# Fitting an antibody Fv to a small acid-soluble spore protein

This site posed a mixed chemical problem: exposed aromatic and aliphatic side chains lay among carboxylates, many on loops and a C-terminal tail. A binder had to cover the greasy groups without stranding charges away from water. The target was the H-type small acid-soluble spore protein of Paenibacillus.

Target sequence: MEAYRAKEIAESPDMITVSYFGVPVFIERVNVEAGTARIHPIDSPEEEQTVPVDVLNEEFNNDSELPFL

Starting Fv: VH: QVQLVESGGGVVRPGRSLRLSCAASGFTFSDYSMNWVRQAPGKGLEWVAYISKSGSSKYYRDSVKGRFTISRDDSKNTLYLQMNSLRTEDTAVYYCARKKEAPEVFGVKLRITDVWGLGTTVTVSS VL: DIVMTQSPLSLSVTPGEPASISCRSSQSVVLFFGTYILDWYLQKPGHSPQLLIYLASNRYSGVPDRFSGSGSGTEYTLKISRVEAEDVGVYYCMQSLRGPPTFGQGTKLEIK

Co-folded model of the target and the binder:
Amino acid sequence: MEAYRAKEIAESPDMITVSYFGVPVFIERVNVEAGTARIHPIDSPEEEQTVPVDVLNEEFNNDSELPFL
Amino acid sequence: QVQLVESGGGVVRPGRSLRLSCAASGFTFSDYSMNWVRQAPGKGLEWVAYISKSGSSKYYRDSVKGRFTISRDDSKNTLYLQMNSLRTEDTAVYYCARKKEAPEVFGVKLRITDVWGLGTTVTVSS
Amino acid sequence: DIVMTQSPLSLSVTPGEPASISCRSSQSVVLFFGTYILDWYLQKPGHSPQLLIYLASNRYSGVPDRFSGSGSGTEYTLKISRVEAEDVGVYYCMQSLRGPPTFGQGTKLEIK
């Protein structure tokens, strides 16, 4: 997704879930200049990581097929 | 014994078509997603196409998109690659390969390409 | 596309001595910390590729324990503790985290 959209999601008063390779995650914060987001799985808040925003999607595939994984 | 055997390769002129087959044995074919991977003479490996185990999801490398079609017939334990509008740069040995499921990580089923076929040679020349 | 860069491209090794092959990705191939979507293959002369190492460090069934893999982020290494004649061939790393899956250029291993 776009970095500004990721930032909007992170700053929303609602806890908005996004997809990271099919895993539901929360966006904690976004560095728009770097194009990165700090995320964690909804099930495992301690598993934080920084990823490029372009691997995050607002839409979940109902097919859980990740063709390259 | 798990085995994949490709067939249907040959020598054709540019613009022609070929259909590759991959016969699977020694495992439950319908449980596995599949790849086609090619290797040009003296060159490295290049992923070509993917098909999900249901057959509902298919992906192609950009250079073959619109010309190649991957398909499967689970009743015949066979994977196919229909290759239309062949070009000289499609000349390669074509391998089919199965993807085996690895342990799940956070609800994501990881898959590894564990078994490769013997390969079939496609030569496209004028 | 993620570019996978192997070094060296060719390696000549005395039997019984160690070998090391590196693979660098143009982008991270980390799904989660500890889960690296990077595999190693060997293609022996005249044969199809065979899986050696999956997810950076796991040996596939039947692979001798002289083969090991390590790395994280964008840098990964395949090591052979004592090279044997049967290890001759071309070694490829491959990432499959981001589409399309991409291979390194290969590293040819020969015996001196």

Binder residues are marked HC (heavy chain) or LC (light chain) and numbered sequentially along each chain; unmarked residues belong to the target. Every structure and outcome here was computed, not measured in an assay.

## 1. LC Val30Ser and LC Leu31Phe

In CDR-L1, LC Val30 grazed Tyr20, while LC Leu31 lay against Tyr20 and Phe21 and made backbone hydrogen bonds to Tyr20 and Gln49. The mutant's predicted affinity sank below that of the starting design, which remained the running best. LC Ser30 brushed Gln49, and LC Phe31 kept the packing but lost the Tyr20 bond. Either mutation may have shifted the loop.

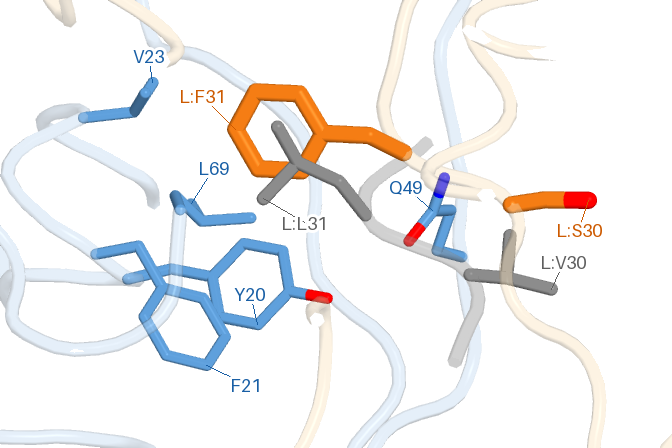
LC Val30Ser and LC Leu31Phe near Tyr20, Phe21 and Gln49, with old side chains gray, new ones orange and target residues blue. In every panel, a dashed line is a polar contact in that particular model; the discussion ignores those that don't recur across predictions.

## 2. HC Ser54Lys and HC Arg111Leu

HC Ser54 in CDR-H2 just reached Glu65, and HC Arg111 in CDR-H3 skimmed Glu65, Leu66 and Leu69. If tested, this mutant was expected to come out level with the running best, so it was dropped. HC Lys54 only grazed Asp63, while HC Leu111 met Glu65 and formed a main-chain hydrogen bond with Leu69, apparently for no net gain.

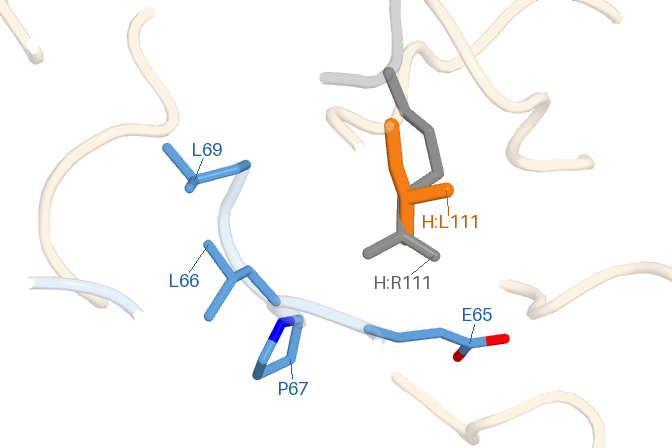
HC Arg111Leu beside Glu65, Leu66 and Leu69.

## 3. HC Tyr50Phe

HC Tyr50 in CDR-H2 rested on Pro67. In the model, removing its hydroxyl left the interface about as strong, and tyrosine stayed. Phenylalanine covered the same proline, suggesting that the ring supplied the useful contact.

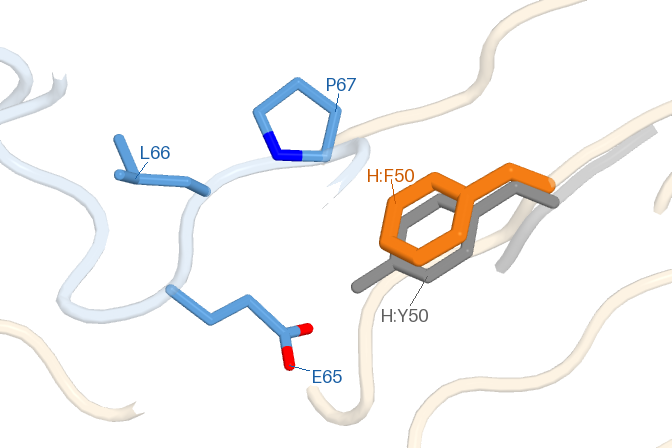
HC Tyr50Phe beside Glu65, Leu66 and Pro67.

## 4. HC Ser52Arg

HC Ser52, also in CDR-H2, lightly touched Glu65. The mutation made no real difference to predicted binding and was not kept. Yet the arginine formed salt bridges with Asp63 and Glu65 and hydrogen-bonded to the Glu65 backbone. Desolvating those charges and ordering a long side chain may have cost what the pairing earned.

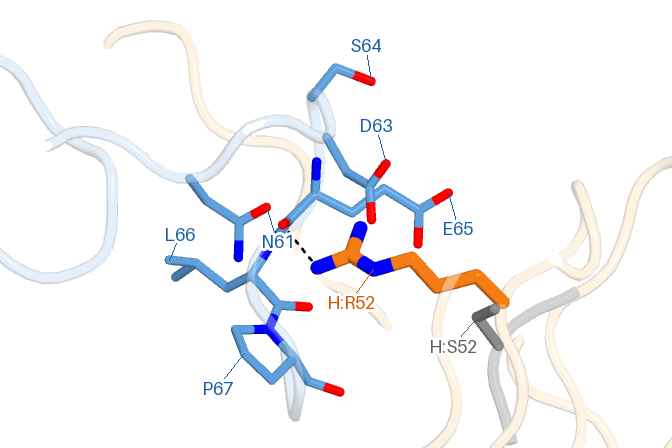
HC Ser52Arg near Asp63, Ser64 and Glu65.

## 5. HC Phe106Met and LC Val30Leu

HC Phe106 in CDR-H3 spanned Val23, Pro41, Ser44 and Glu47; LC Val30 grazed Tyr20. Predicted affinity stayed about the same, and the running best stood. Methionine retained only Pro41, and leucine still hardly reached Tyr20, so the ring's broader coverage seemed dispensable.

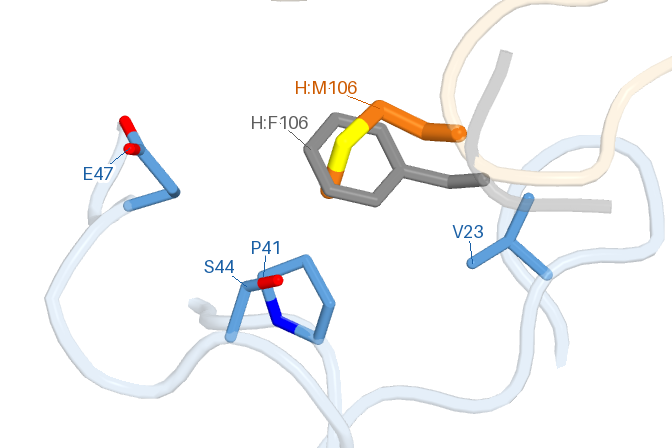
HC Phe106Met with Val23, Pro41, Ser44 and Glu47.

## 6. LC Gln27Trp and LC Phe32Val

Within CDR-L1, LC Gln27 had no steady partner, whereas LC Phe32 contacted Tyr20, Val23 and Pro41. The mutant's computed affinity rose above the running best, and both mutations were carried forward.

LC Trp27 reached Thr36, Val51 and Pro52 on the target's strands. LC Val32 held only Val23, LC Leu31 traded Tyr20 for Val23, and LC Phe33 settled against Glu47. Burying a fresh, largely nonpolar patch under the broad indole was a plausible explanation, but neither mutation was tried alone.

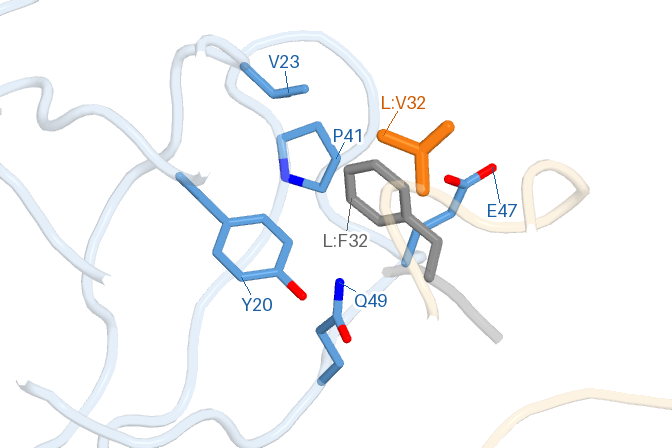
LC Phe32Val near Tyr20, Val23 and Pro41.

## 7. HC Tyr59Phe and LC Phe33Asn

HC Tyr59 in CDR-H2 covered Pro67 and Phe68, and LC Phe33 in CDR-L1 leaned on Glu47. The mutant was expected to fall far behind the running best and was discarded. It could not be placed reliably on the target, leaving no contacts to explain the loss.

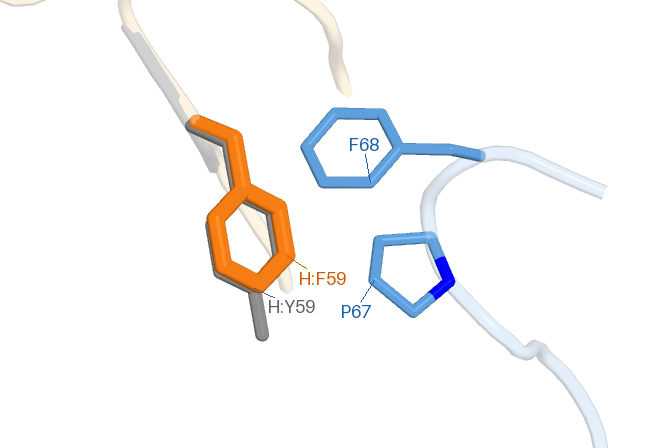
HC Tyr59Phe overlaid on the earlier pose, beside Pro67 and Phe68.

## 8. LC Ser96Trp

LC Ser96 in CDR-L3 hydrogen-bonded to the Phe68 backbone. Modelled interface strength held roughly steady, and serine was retained. Tryptophan lay against Leu69, but the serine's bond disappeared, as did that from HC Lys99 to the Pro67 backbone. Added burial probably offset the lost polar contacts.

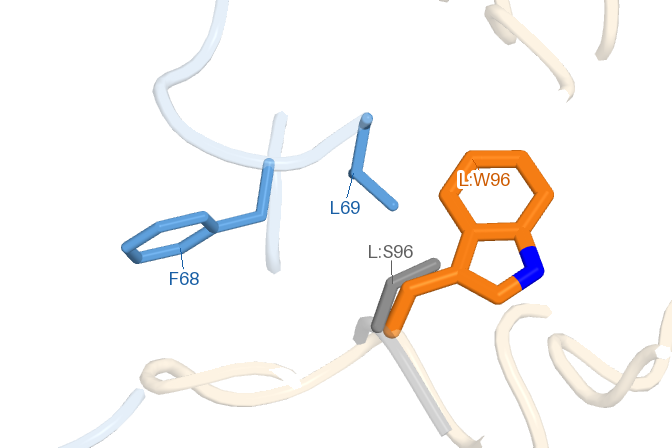
LC Ser96Trp next to Phe68 and Leu69.

## 9. LC Phe33Tyr and LC Pro101Phe

LC Phe33 touched Glu47, and LC Pro101 in CDR-L3 sat against Phe68. The pair severely impaired predicted binding and was rejected. No dependable binding geometry emerged. A ring replacing the compact proline might have crowded Phe68, although the new hydroxyl on LC Tyr33 could also have been responsible.

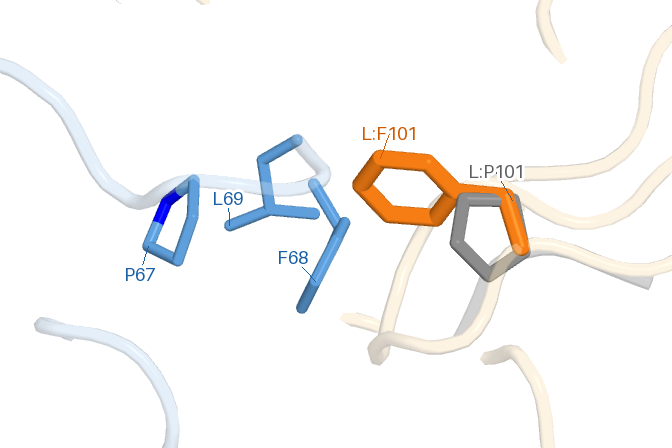
LC Pro101Phe superimposed on the earlier pose, with Pro67, Phe68 and Leu69.

## 10. HC Tyr59Val

This mutation removed the HC Tyr59 ring that contacted Pro67 and Phe68. Predicted affinity was essentially unchanged, and the running best stood. Valine reached both residues, so a smaller nonpolar group seemed sufficient. That tolerance cast suspicion on LC Phe33Asn in mutant 7, without proving it responsible.

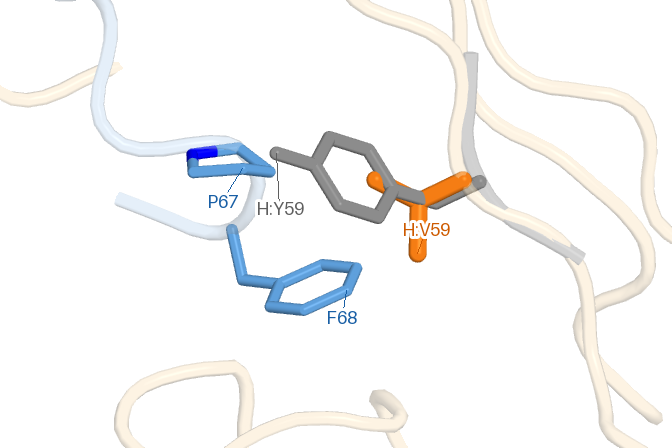
HC Tyr59Val beside Pro67 and Phe68.

## 11. LC Val30Gln

In the running best, LC Val30 made a backbone hydrogen bond to Tyr20. The mutant's predicted affinity climbed higher, making it the new running best. Glutamine kept the same bond, so the contacts did not explain the gain. A long polar side chain may have suited the surroundings of Gln49.

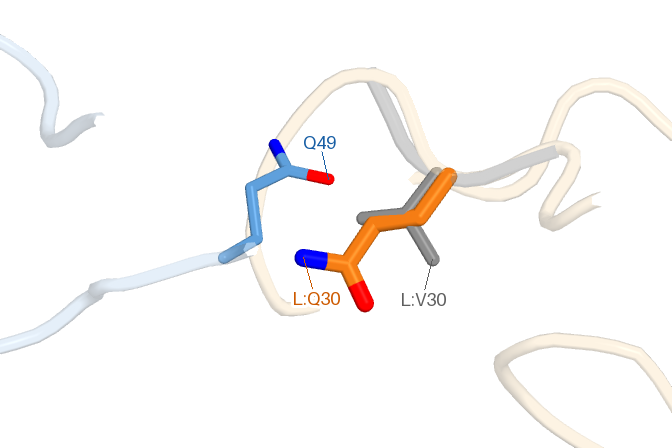
LC Val30Gln next to Gln49.

## 12. LC Leu97Tyr and LC Pro101Leu

In CDR-L3, LC Leu97 contacted Phe21 and LC Pro101 contacted Phe68. This mutant was expected to trail the running best by a wide margin and was set aside. Its position on the target was unresolved. Both mutations added bulk beside target rings, so crowding was plausible, though the blame could not be divided.

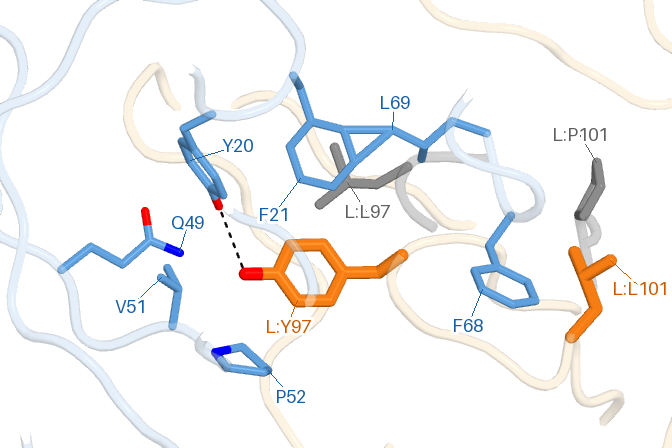
LC Leu97Tyr and LC Pro101Leu laid over the earlier pose, near Phe21, Phe68 and Leu69.

## 13. HC Ser56Glu

HC Ser56 in CDR-H2 had no lasting contact with the target. The modelled interface was about as strong after the mutation, which was not adopted. Glutamate found no partner either and presumably stayed in solvent, clear of the acidic tail.

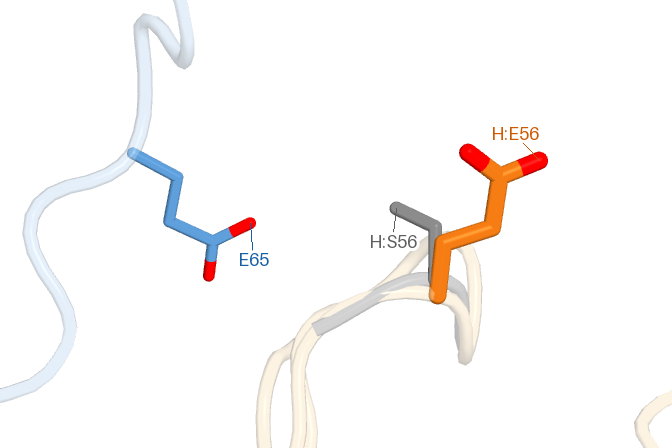
HC Ser56Glu shown with Glu65.

## 14. HC Tyr50Leu and LC Ile37Trp

HC Tyr50 now hydrogen-bonded to Glu65 as well as covering Pro67, and LC Ile37 in CDR-L1 touched Leu69. The mutations greatly weakened predicted binding, and neither was kept.

HC Leu50 contacted Pro67 and Phe68, and LC Trp37 still met Leu69. However, the Glu65 bond was gone, HC Lys99 lost its bond to Pro67, and LC Trp27 lost Val51. Reshaping both sides of the tail's seat may have disturbed the wider fit.

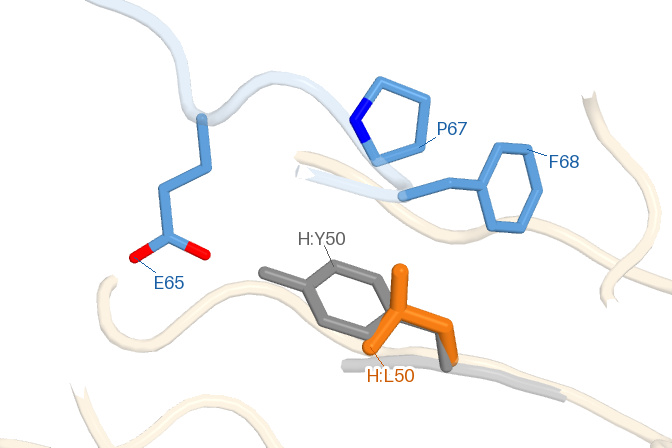
HC Tyr50Leu near Glu65, Pro67 and Phe68.

## 15. HC Phe106Met and LC Arg98Met

HC Phe106 rested on Val23 and Pro41, while LC Arg98 in CDR-L3 formed a salt bridge with Asp54 and touched Val55. Predicted affinity went up, and both mutations joined the running best.

HC Met106 kept the same partners. LC Met98 gave up the arginine's contacts and lay against Phe21, while HC Arg111 gained Leu69. Since HC Phe106Met had been part of a neutral pair in mutant 5, exchanging a salt bridge for nonpolar packing seemed the likelier cause, though it was never isolated.

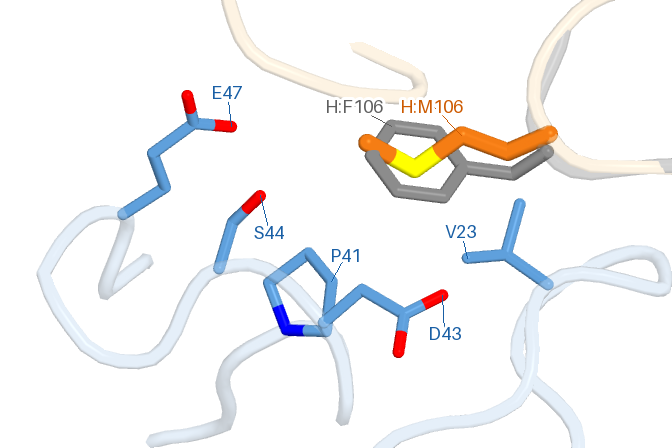
HC Phe106Met near Val23, Pro41 and Ser44.

## 16. HC Gly107Asp and LC Pro101Leu

HC Gly107 in CDR-H3 had no steady target contact, and LC Pro101 still supported Phe68. The mutant's computed affinity fell below the running best, and it was dropped. HC Asp107 found no partner, LC Leu101 kept Phe68, and LC Met98 added Pro52 and Val55, so the contacts did not explain the decline. Replacing glycine or proline may have altered loop shape, or the acidic target may have repelled the aspartate.

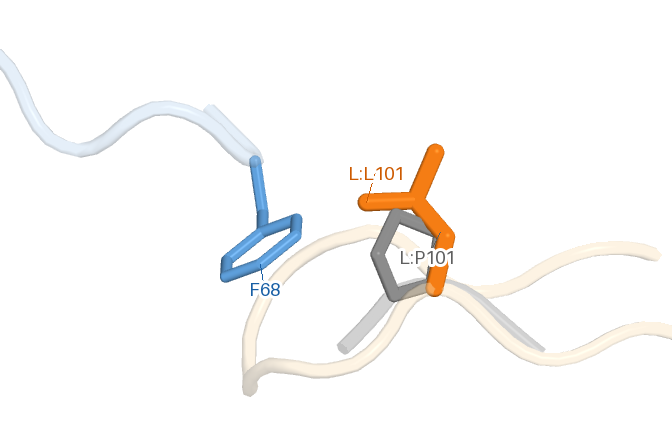
LC Pro101Leu beside Phe68.

## What the target wanted

The best design overall was mutant 15, carrying HC Phe106Met, LC Gln27Trp, LC Val30Gln, LC Phe32Val and LC Arg98Met. Its interface was confidently modelled, and its predicted binding far exceeded that of the start.

Final Fv: VH: QVQLVESGGGVVRPGRSLRLSCAASGFTFSDYSMNWVRQAPGKGLEWVAYISKSGSSKYYRDSVKGRFTISRDDSKNTLYLQMNSLRTEDTAVYYCARKKEAPEVMGVKLRITDVWGLGTTVTVSS VL: DIVMTQSPLSLSVTPGEPASISCRSSWSVQLVFGTYILDWYLQKPGHSPQLLIYLASNRYSGVPDRFSGSGSGTEYTLKISRVEAEDVGVYYCMQSLMGPPTFGQGTKLEIK

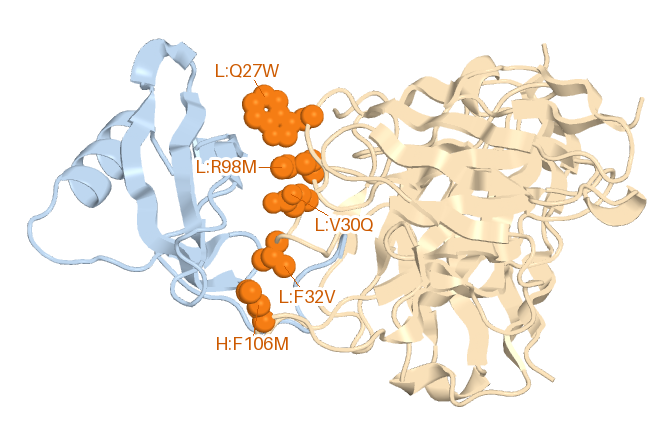
The final complex, with the target pale blue, the binder pale orange and side chains differing from the start as orange spheres.

The predictions favored a nonpolar cradle for Pro67, Phe68 and Leu69, built from HC Trp47, HC Tyr50, HC Tyr59, HC Leu110, LC Ile37 and LC Pro101, with HC Lys99 and LC Ser96 bonding to the tail's backbone. Phenylalanine sufficed at HC position 50, and valine at HC position 59.

Elsewhere they favored, in combination, a large aromatic at LC position 27 over Thr36, Val51 and Pro52, glutamine at LC position 30 beside Gln49, and nonaromatic hydrophobes around Phe21 and Val23: LC Leu31, LC Val32, LC Leu97, LC Met98 and HC Met106.

Added charges near Asp63 and Glu65 brought no predicted benefit. Every mutant that replaced LC Leu31, LC Phe33, LC Ile37, LC Leu97 or LC Pro101 fared worse, always with a second mutation present. With that caveat, the predictions favored keeping those residues and avoiding extra bulk at their positions.